Interviewer: The target is a bacterial DUF5615 domain-containing protein: MKFLIDECLHTSLVAVAQDHGHDCFHINWLGLSGETDWDLMPRIVAEDFTFVTNNARDFRKLYAKEALHAGLVIIVPQVLPALQRELFLATLDELANRNDLVNEVIEMTIEDGEAILTRYALPE

The starting binder is: NISFTKKLPNGLTVRITYDSPEYQKYVRETKSLRREALEDRQTIRRLEKQPGGKEKAEAFKAMRAAARQ

Designer: The structures and binding effects, however plausible, are all computed rather than measured.

Interviewer: Is Asn10Arg+Arg34Ile+Arg41Tyr predicted to improve the binder?

Designer: No, it is a large setback, with no reliable bound structure. Originally, Asn10 hydrogen-bonds to target Glu86, Arg34 lies against target Leu68 and Val102, and Arg41 forms a salt bridge with target Asp48. Any of these replacements could be responsible.

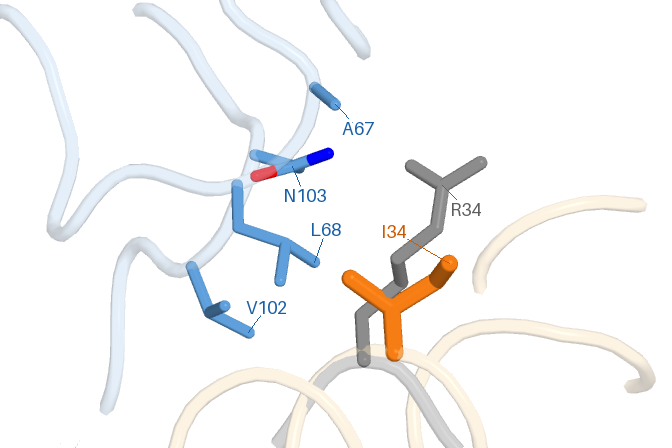
Arg34Ile near target Leu68 and Val102, with the old side chain gray, the new one orange and the target blue. Throughout, dashed lines are the polar contacts of just the one model drawn; only those that persist from model to model count as bonds in the text.

Interviewer: Would Tyr18Gln+Lys31Tyr+Arg41Leu likely compromise the hold on the target?

Designer: Yes, severely, and again the predicted placement is uncertain. Tyr18 normally rests on target Arg98 and Arg119, while Lys31 pairs with target Asp100 and Glu104. Removing the positive charges at 31 and 41 plausibly hurts against such acidic partners.

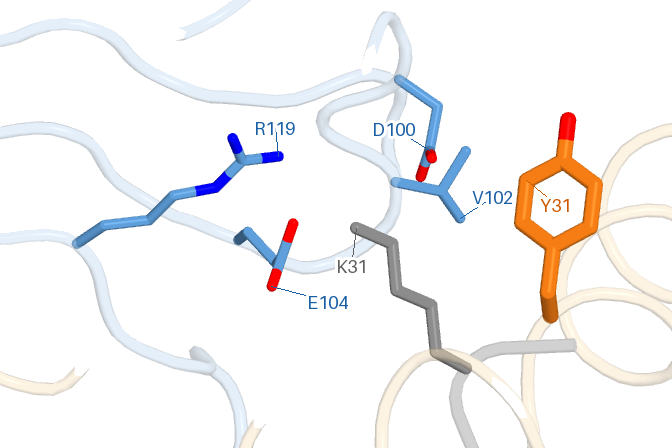
Lys31Tyr beside target Asp100, Val102, Glu104 and Arg119.

Interviewer: Is Gln42Lys predicted to bind more strongly than the running best?

Designer: No, about equally. The binder's glutamine only grazes target Asp48. Lysine packs against it but forms no salt bridge, so we keep the starting design.

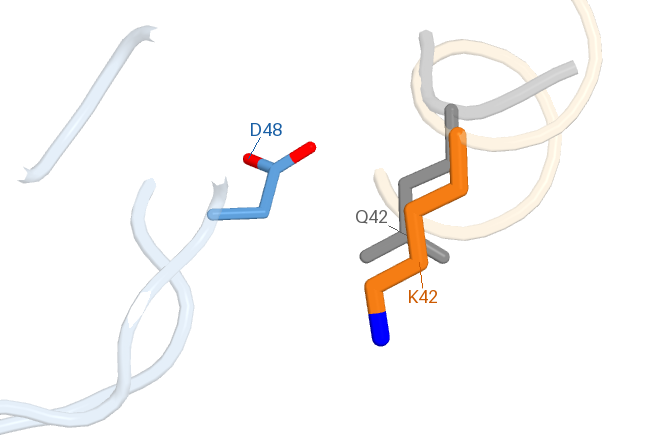
Gln42Lys beside target Asp48.

Interviewer: Does the prediction make Arg35His an improvement?

Designer: No, it is roughly level, and we leave it out. The salt bridge to target Asp100 becomes a hydrogen bond, and the packing remains. A polar partner apparently suffices here.

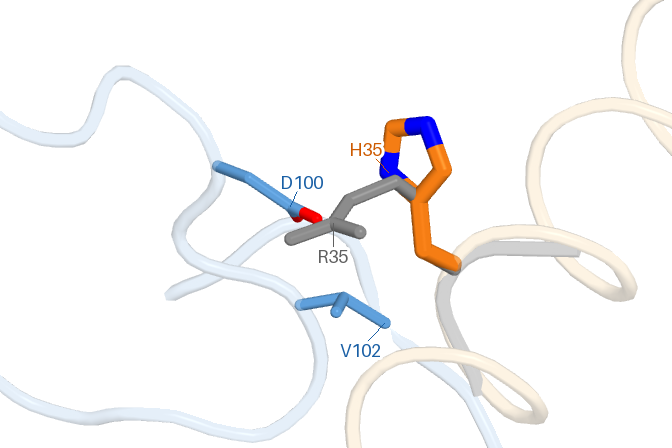
Arg35His near target Asp100 and Val102.

Interviewer: Would Glu22Gly be expected to loosen the hold?

Designer: No, it would probably tighten it, and this becomes the running best. Neither residue, in the binder's first helix, steadily touches the target. Binder Leu38 gains contact with target His69, but it also does with Gln42Lys, so the contacts don't explain the gain.

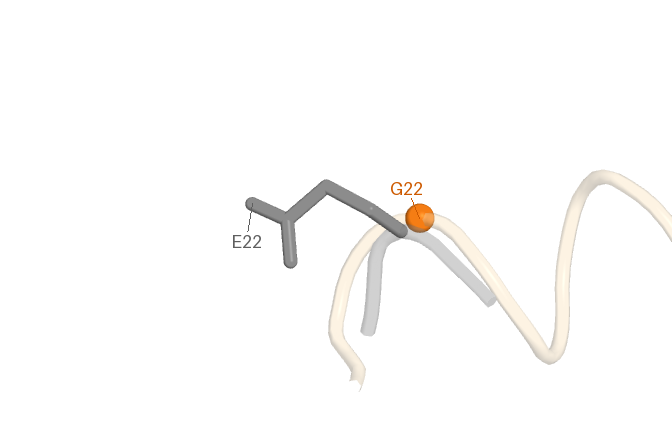
Glu22Gly, with no target residue close enough to draw.

Interviewer: Is Thr17Ile a stronger binder in the prediction?

Designer: Yes, and it joins Glu22Gly in the running best. Position 17 lies in the binder's second strand, whose backbone hydrogen-bonds to target Leu117 and Arg119. Isoleucine keeps those bonds and adds packing on target Ile116 and Thr118. Like threonine, it is branched near the backbone and suits a strand, but its larger nonpolar surface probably covers these neighbors better.

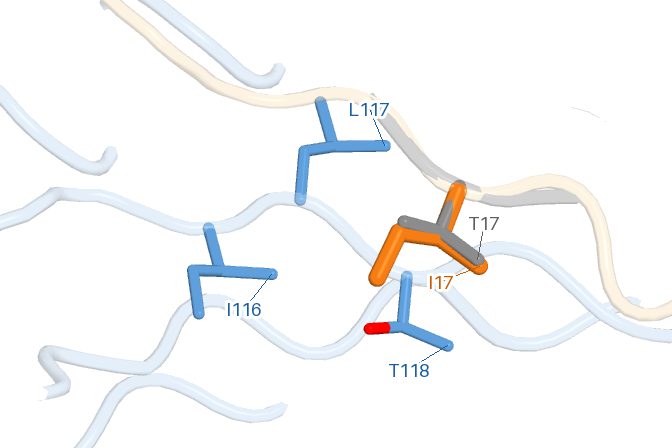
Thr17Ile with target Ile116, Leu117 and Thr118.

Interviewer: Next door, is Ile16Val a predicted improvement?

Designer: No, it is roughly equal, so isoleucine stays. Both pack on target Leu117, suggesting that the extra carbon matters little.

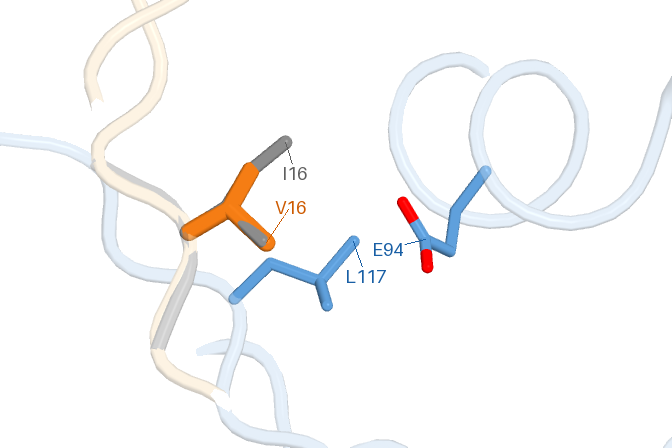
Ile16Val near target Glu94 and Leu117.

Interviewer: Would Arg15Tyr likely weaken the hold?

Designer: Yes, it is predicted to. Tyrosine preserves the backbone pairing with target Ala115 and Leu117, but gives up arginine's salt bridge to target Glu114 and its packing on Ile116. Arginine's long, charged side chain seems to serve both an acidic and a nonpolar neighbor, so we retain it.

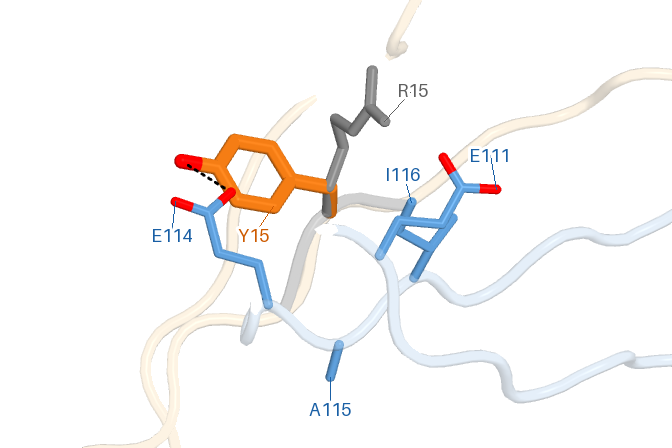
Arg15Tyr with target Glu114, Ala115 and Ile116.

Interviewer: Is Leu12Ala+Leu38Ala+Arg41Asn expected to bind more strongly?

Designer: No, far more weakly, with no dependable docking. In the running best, Leu12 contacts target Glu86 and Ala115, and Leu38 covers target Leu68, Ala70 and Val102. Alanines offer much less surface, and asparagine cannot replace Arg41's charge. Every variant without Arg41 has lost a clear binding position, though always with other mutations present.

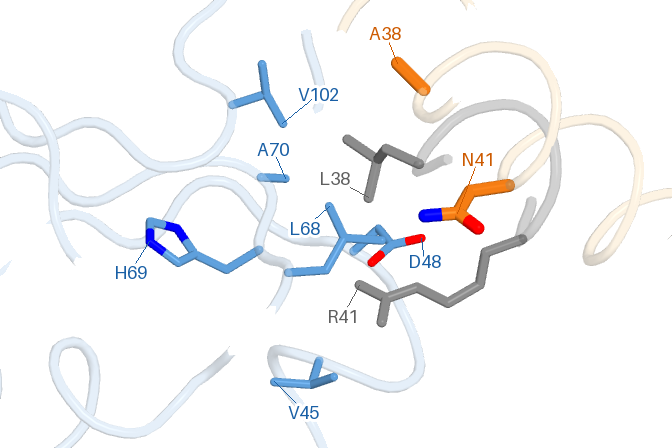
Leu38Ala and Arg41Asn laid onto the earlier design's pose, near target Asp48, Leu68, Ala70 and Val102.

Interviewer: Does Arg34Phe improve on the running best in the model?

Designer: No, they are about even, and arginine stays. The ring still meets target Leu68, while trading Val102 for Asn103. This position appears to need no charge.

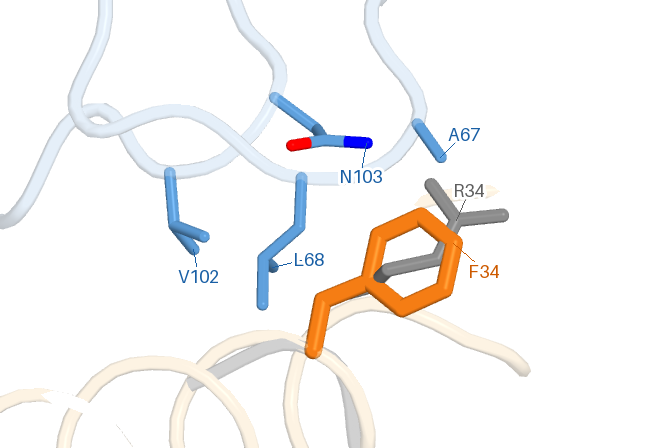
Arg34Phe near target Leu68, Val102 and Asn103.

Interviewer: Would Lys6Leu+Ile17Ser+Leu38Trp likely compromise binding?

Designer: Yes, the predicted hold weakens. Leu6, in the first strand, loses the salt bridge to target Asp93. Ser17 keeps its backbone bonds but no longer packs on target Ile116 and Thr118, and bulky Trp38 touches target Asp48 in place of Ala70. Their separate costs are unknown.

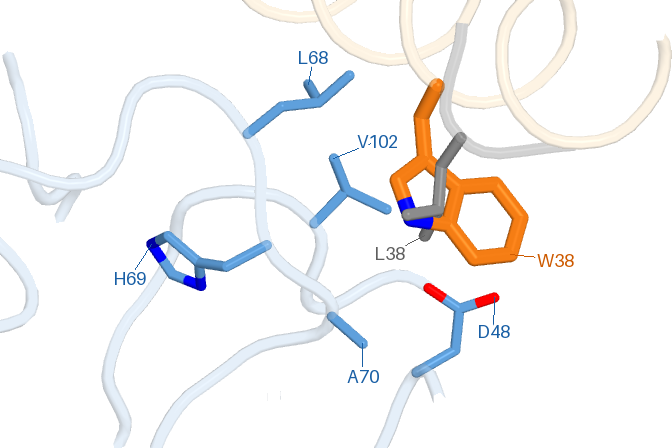
Leu38Trp among target Asp48, Leu68, Ala70 and Val102.

Interviewer: Is Ile17Leu+Arg34Ile+Arg45Asn computed to be stronger?

Designer: No, much weaker. Leu17 retains isoleucine's contacts, while Ile34 leaves target Leu68 and picks up Asn103. Asn45 loses arginine's salt bridge to target Asp48 and its hydrogen bonds to the backbone of Val45 and Ala46. That makes position 45 my main suspect, although it isn't isolated.

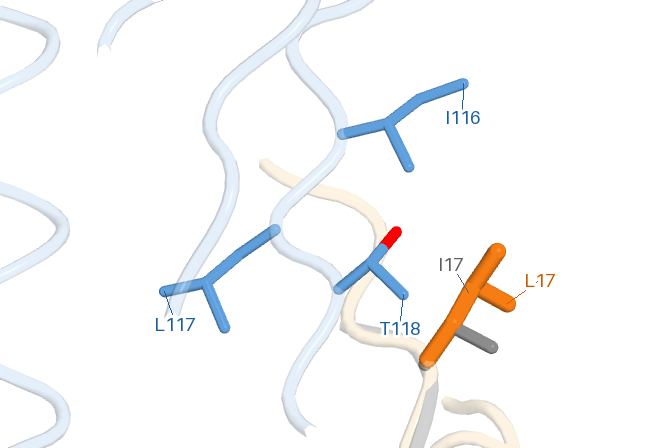
Ile17Leu with target Ile116, Leu117 and Thr118.

Interviewer: Is Val14Ile+Tyr23Ala+Gln42Arg an improvement, as predicted?

Designer: No, a large step backward. Ile14 shifts from target Ile116 toward Ala90 and Leu117, and Arg42 only brushes target Asp48. Ala23 loses tyrosine's hydrogen bonds to target Glu104 and Arg119, along with all its packing, and nearby binder Tyr26 sheds contacts too. Removing the ring is the likeliest cause.

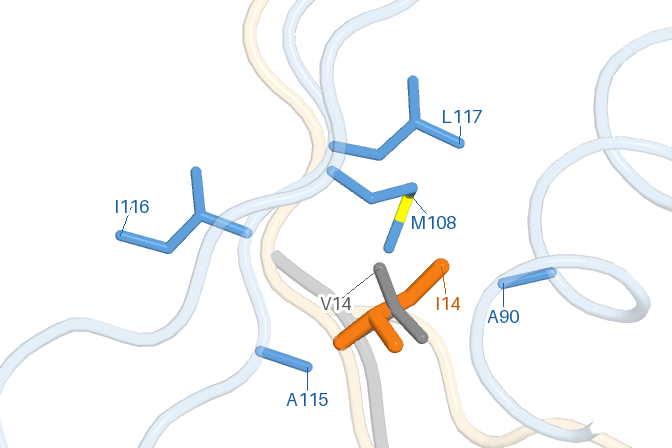
Val14Ile among target Ala90, Ala115, Ile116 and Leu117.

Interviewer: Would Tyr26Glu be expected to compromise the hold?

Designer: Yes, greatly. Tyrosine hydrogen-bonds to the backbone of target Val102 and lies on Asn103, Glu104 and Ala121. Glutamate makes no lasting contact, perhaps partly because target Glu104 repels it. Binder Tyr23 also lets go of Glu104, suggesting that the tyrosines support each other.

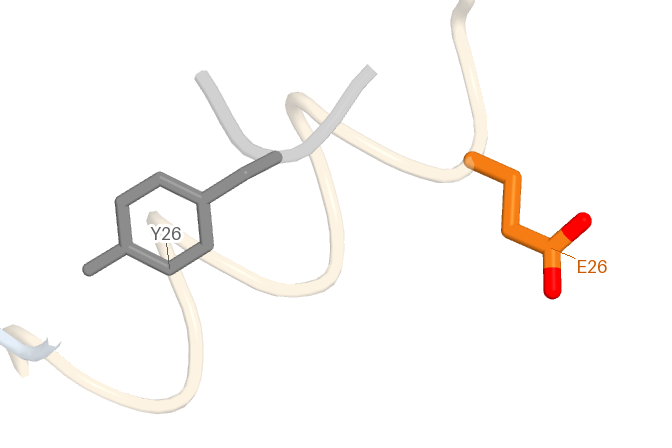
Tyr26Glu with the old binder laid onto the new pose, and no target residue close enough to draw.

Interviewer: Does Lys6Asn+Asp19Ile+Arg34Trp bind more strongly in the model?

Designer: No, more weakly. Trp34 keeps arginine's partners, and Ile19, in the loop after the second strand, adds packing on target Thr118. However, Asn6 loses target Asp93, and binder Ile17 slips off Thr118. Both variants lacking Lys6 fare worse, which hints that its salt bridge matters.

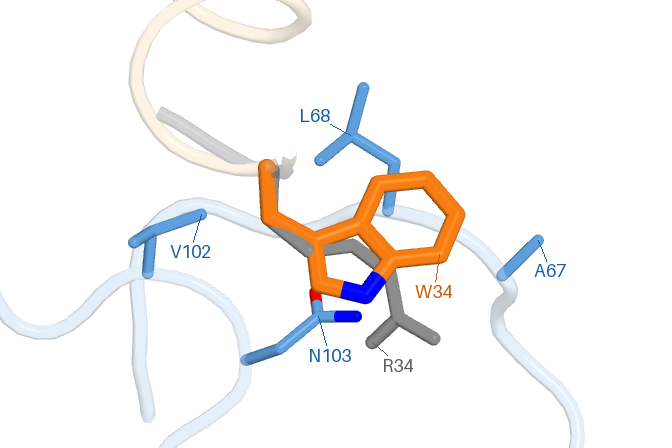
Arg34Trp near target Leu68 and Val102.

Interviewer: Is Arg15Pro+Arg34Lys+Arg45Gln predicted to be an improvement?

Designer: No, it falls far behind. Proline has no backbone NH to donate, and position 15 loses its pairing with target Ala115 and its salt bridge to Glu114. Gln45 still hydrogen-bonds to target Ala46 but loses Asp48. Lys34 adds a bond to the backbone of target Ala67, which apparently cannot compensate.

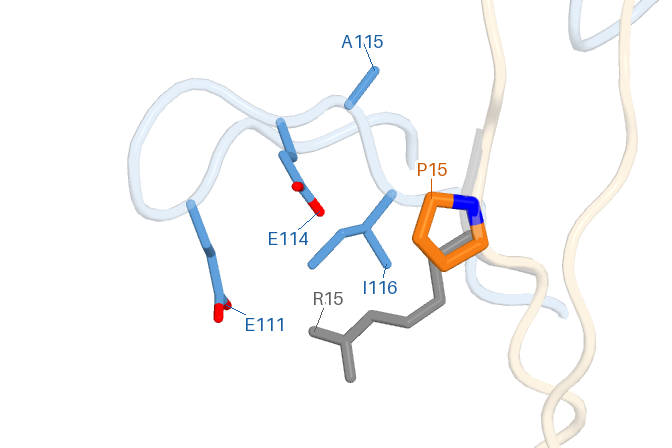
Arg15Pro with target Glu114, Ala115 and Ile116.

Interviewer: Would Asp19Glu+Arg34Leu+Lys61Met likely compromise the hold?

Designer: No, the predicted hold tightens, and all three are carried forward. The longer Glu19 reaches target Thr118 while keeping its packing on Tyr120 and backbone bond to Arg119. Leu34 offers target Leu68 a nonpolar partner and swaps Val102 for Asn103. Position 61, in the second helix, makes no steady contact before or after. Similar gains at 19 and 34 appear in variants that don't improve, so no single mutation earns the credit.

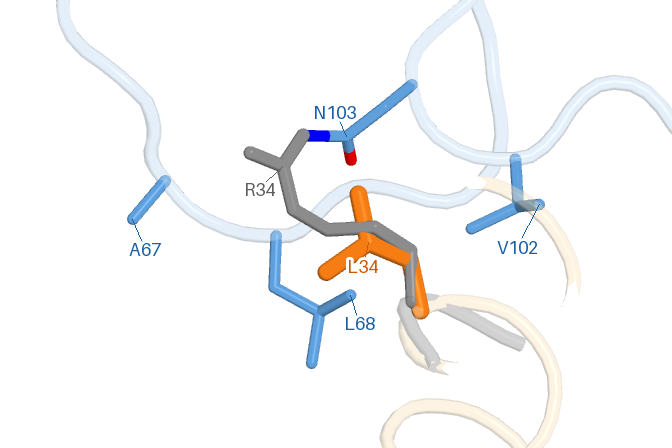
Arg34Leu near target Leu68, Val102 and Asn103.

Interviewer: Which design is best overall?

Designer: This last one, carrying Thr17Ile+Asp19Glu+Glu22Gly+Arg34Leu+Lys61Met. It is predicted to bind far better than the start, with a confidently modelled interface: NISFTKKLPNGLTVRIIYESPGYQKYVRETKSLLREALEDRQTIRRLEKQPGGKEKAEAFMAMRAAARQ

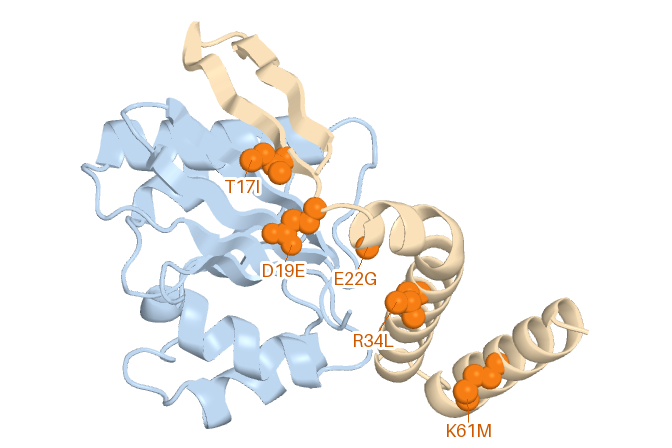
The final complex, with the target pale blue, the binder pale orange and the changed side chains as orange spheres.

Interviewer: What does this target want from a binder?

Designer: The predictions favor a strand paired with target Ala115 through Arg119, with arginine at binder position 15 for target Glu114 and isoleucine at 17 for target Ile116 and Thr118. Along the binder's helix, they favor Tyr26 and probably Tyr23 around target Glu104, and leucine at 38 against target Leu68 and Val102.

They also seem to favor positive charges at binder position 6 for target Asp93, at 31 for Asp100 and Glu104, and at 41 and 45 for Asp48, although that evidence comes from combined mutations. Binder positions 16, 34, 35 and 42 tolerate some substitution. The changes to avoid are those that remove these salt bridges, put proline in the paired strand, or replace the helix's tyrosines with small or acidic residues.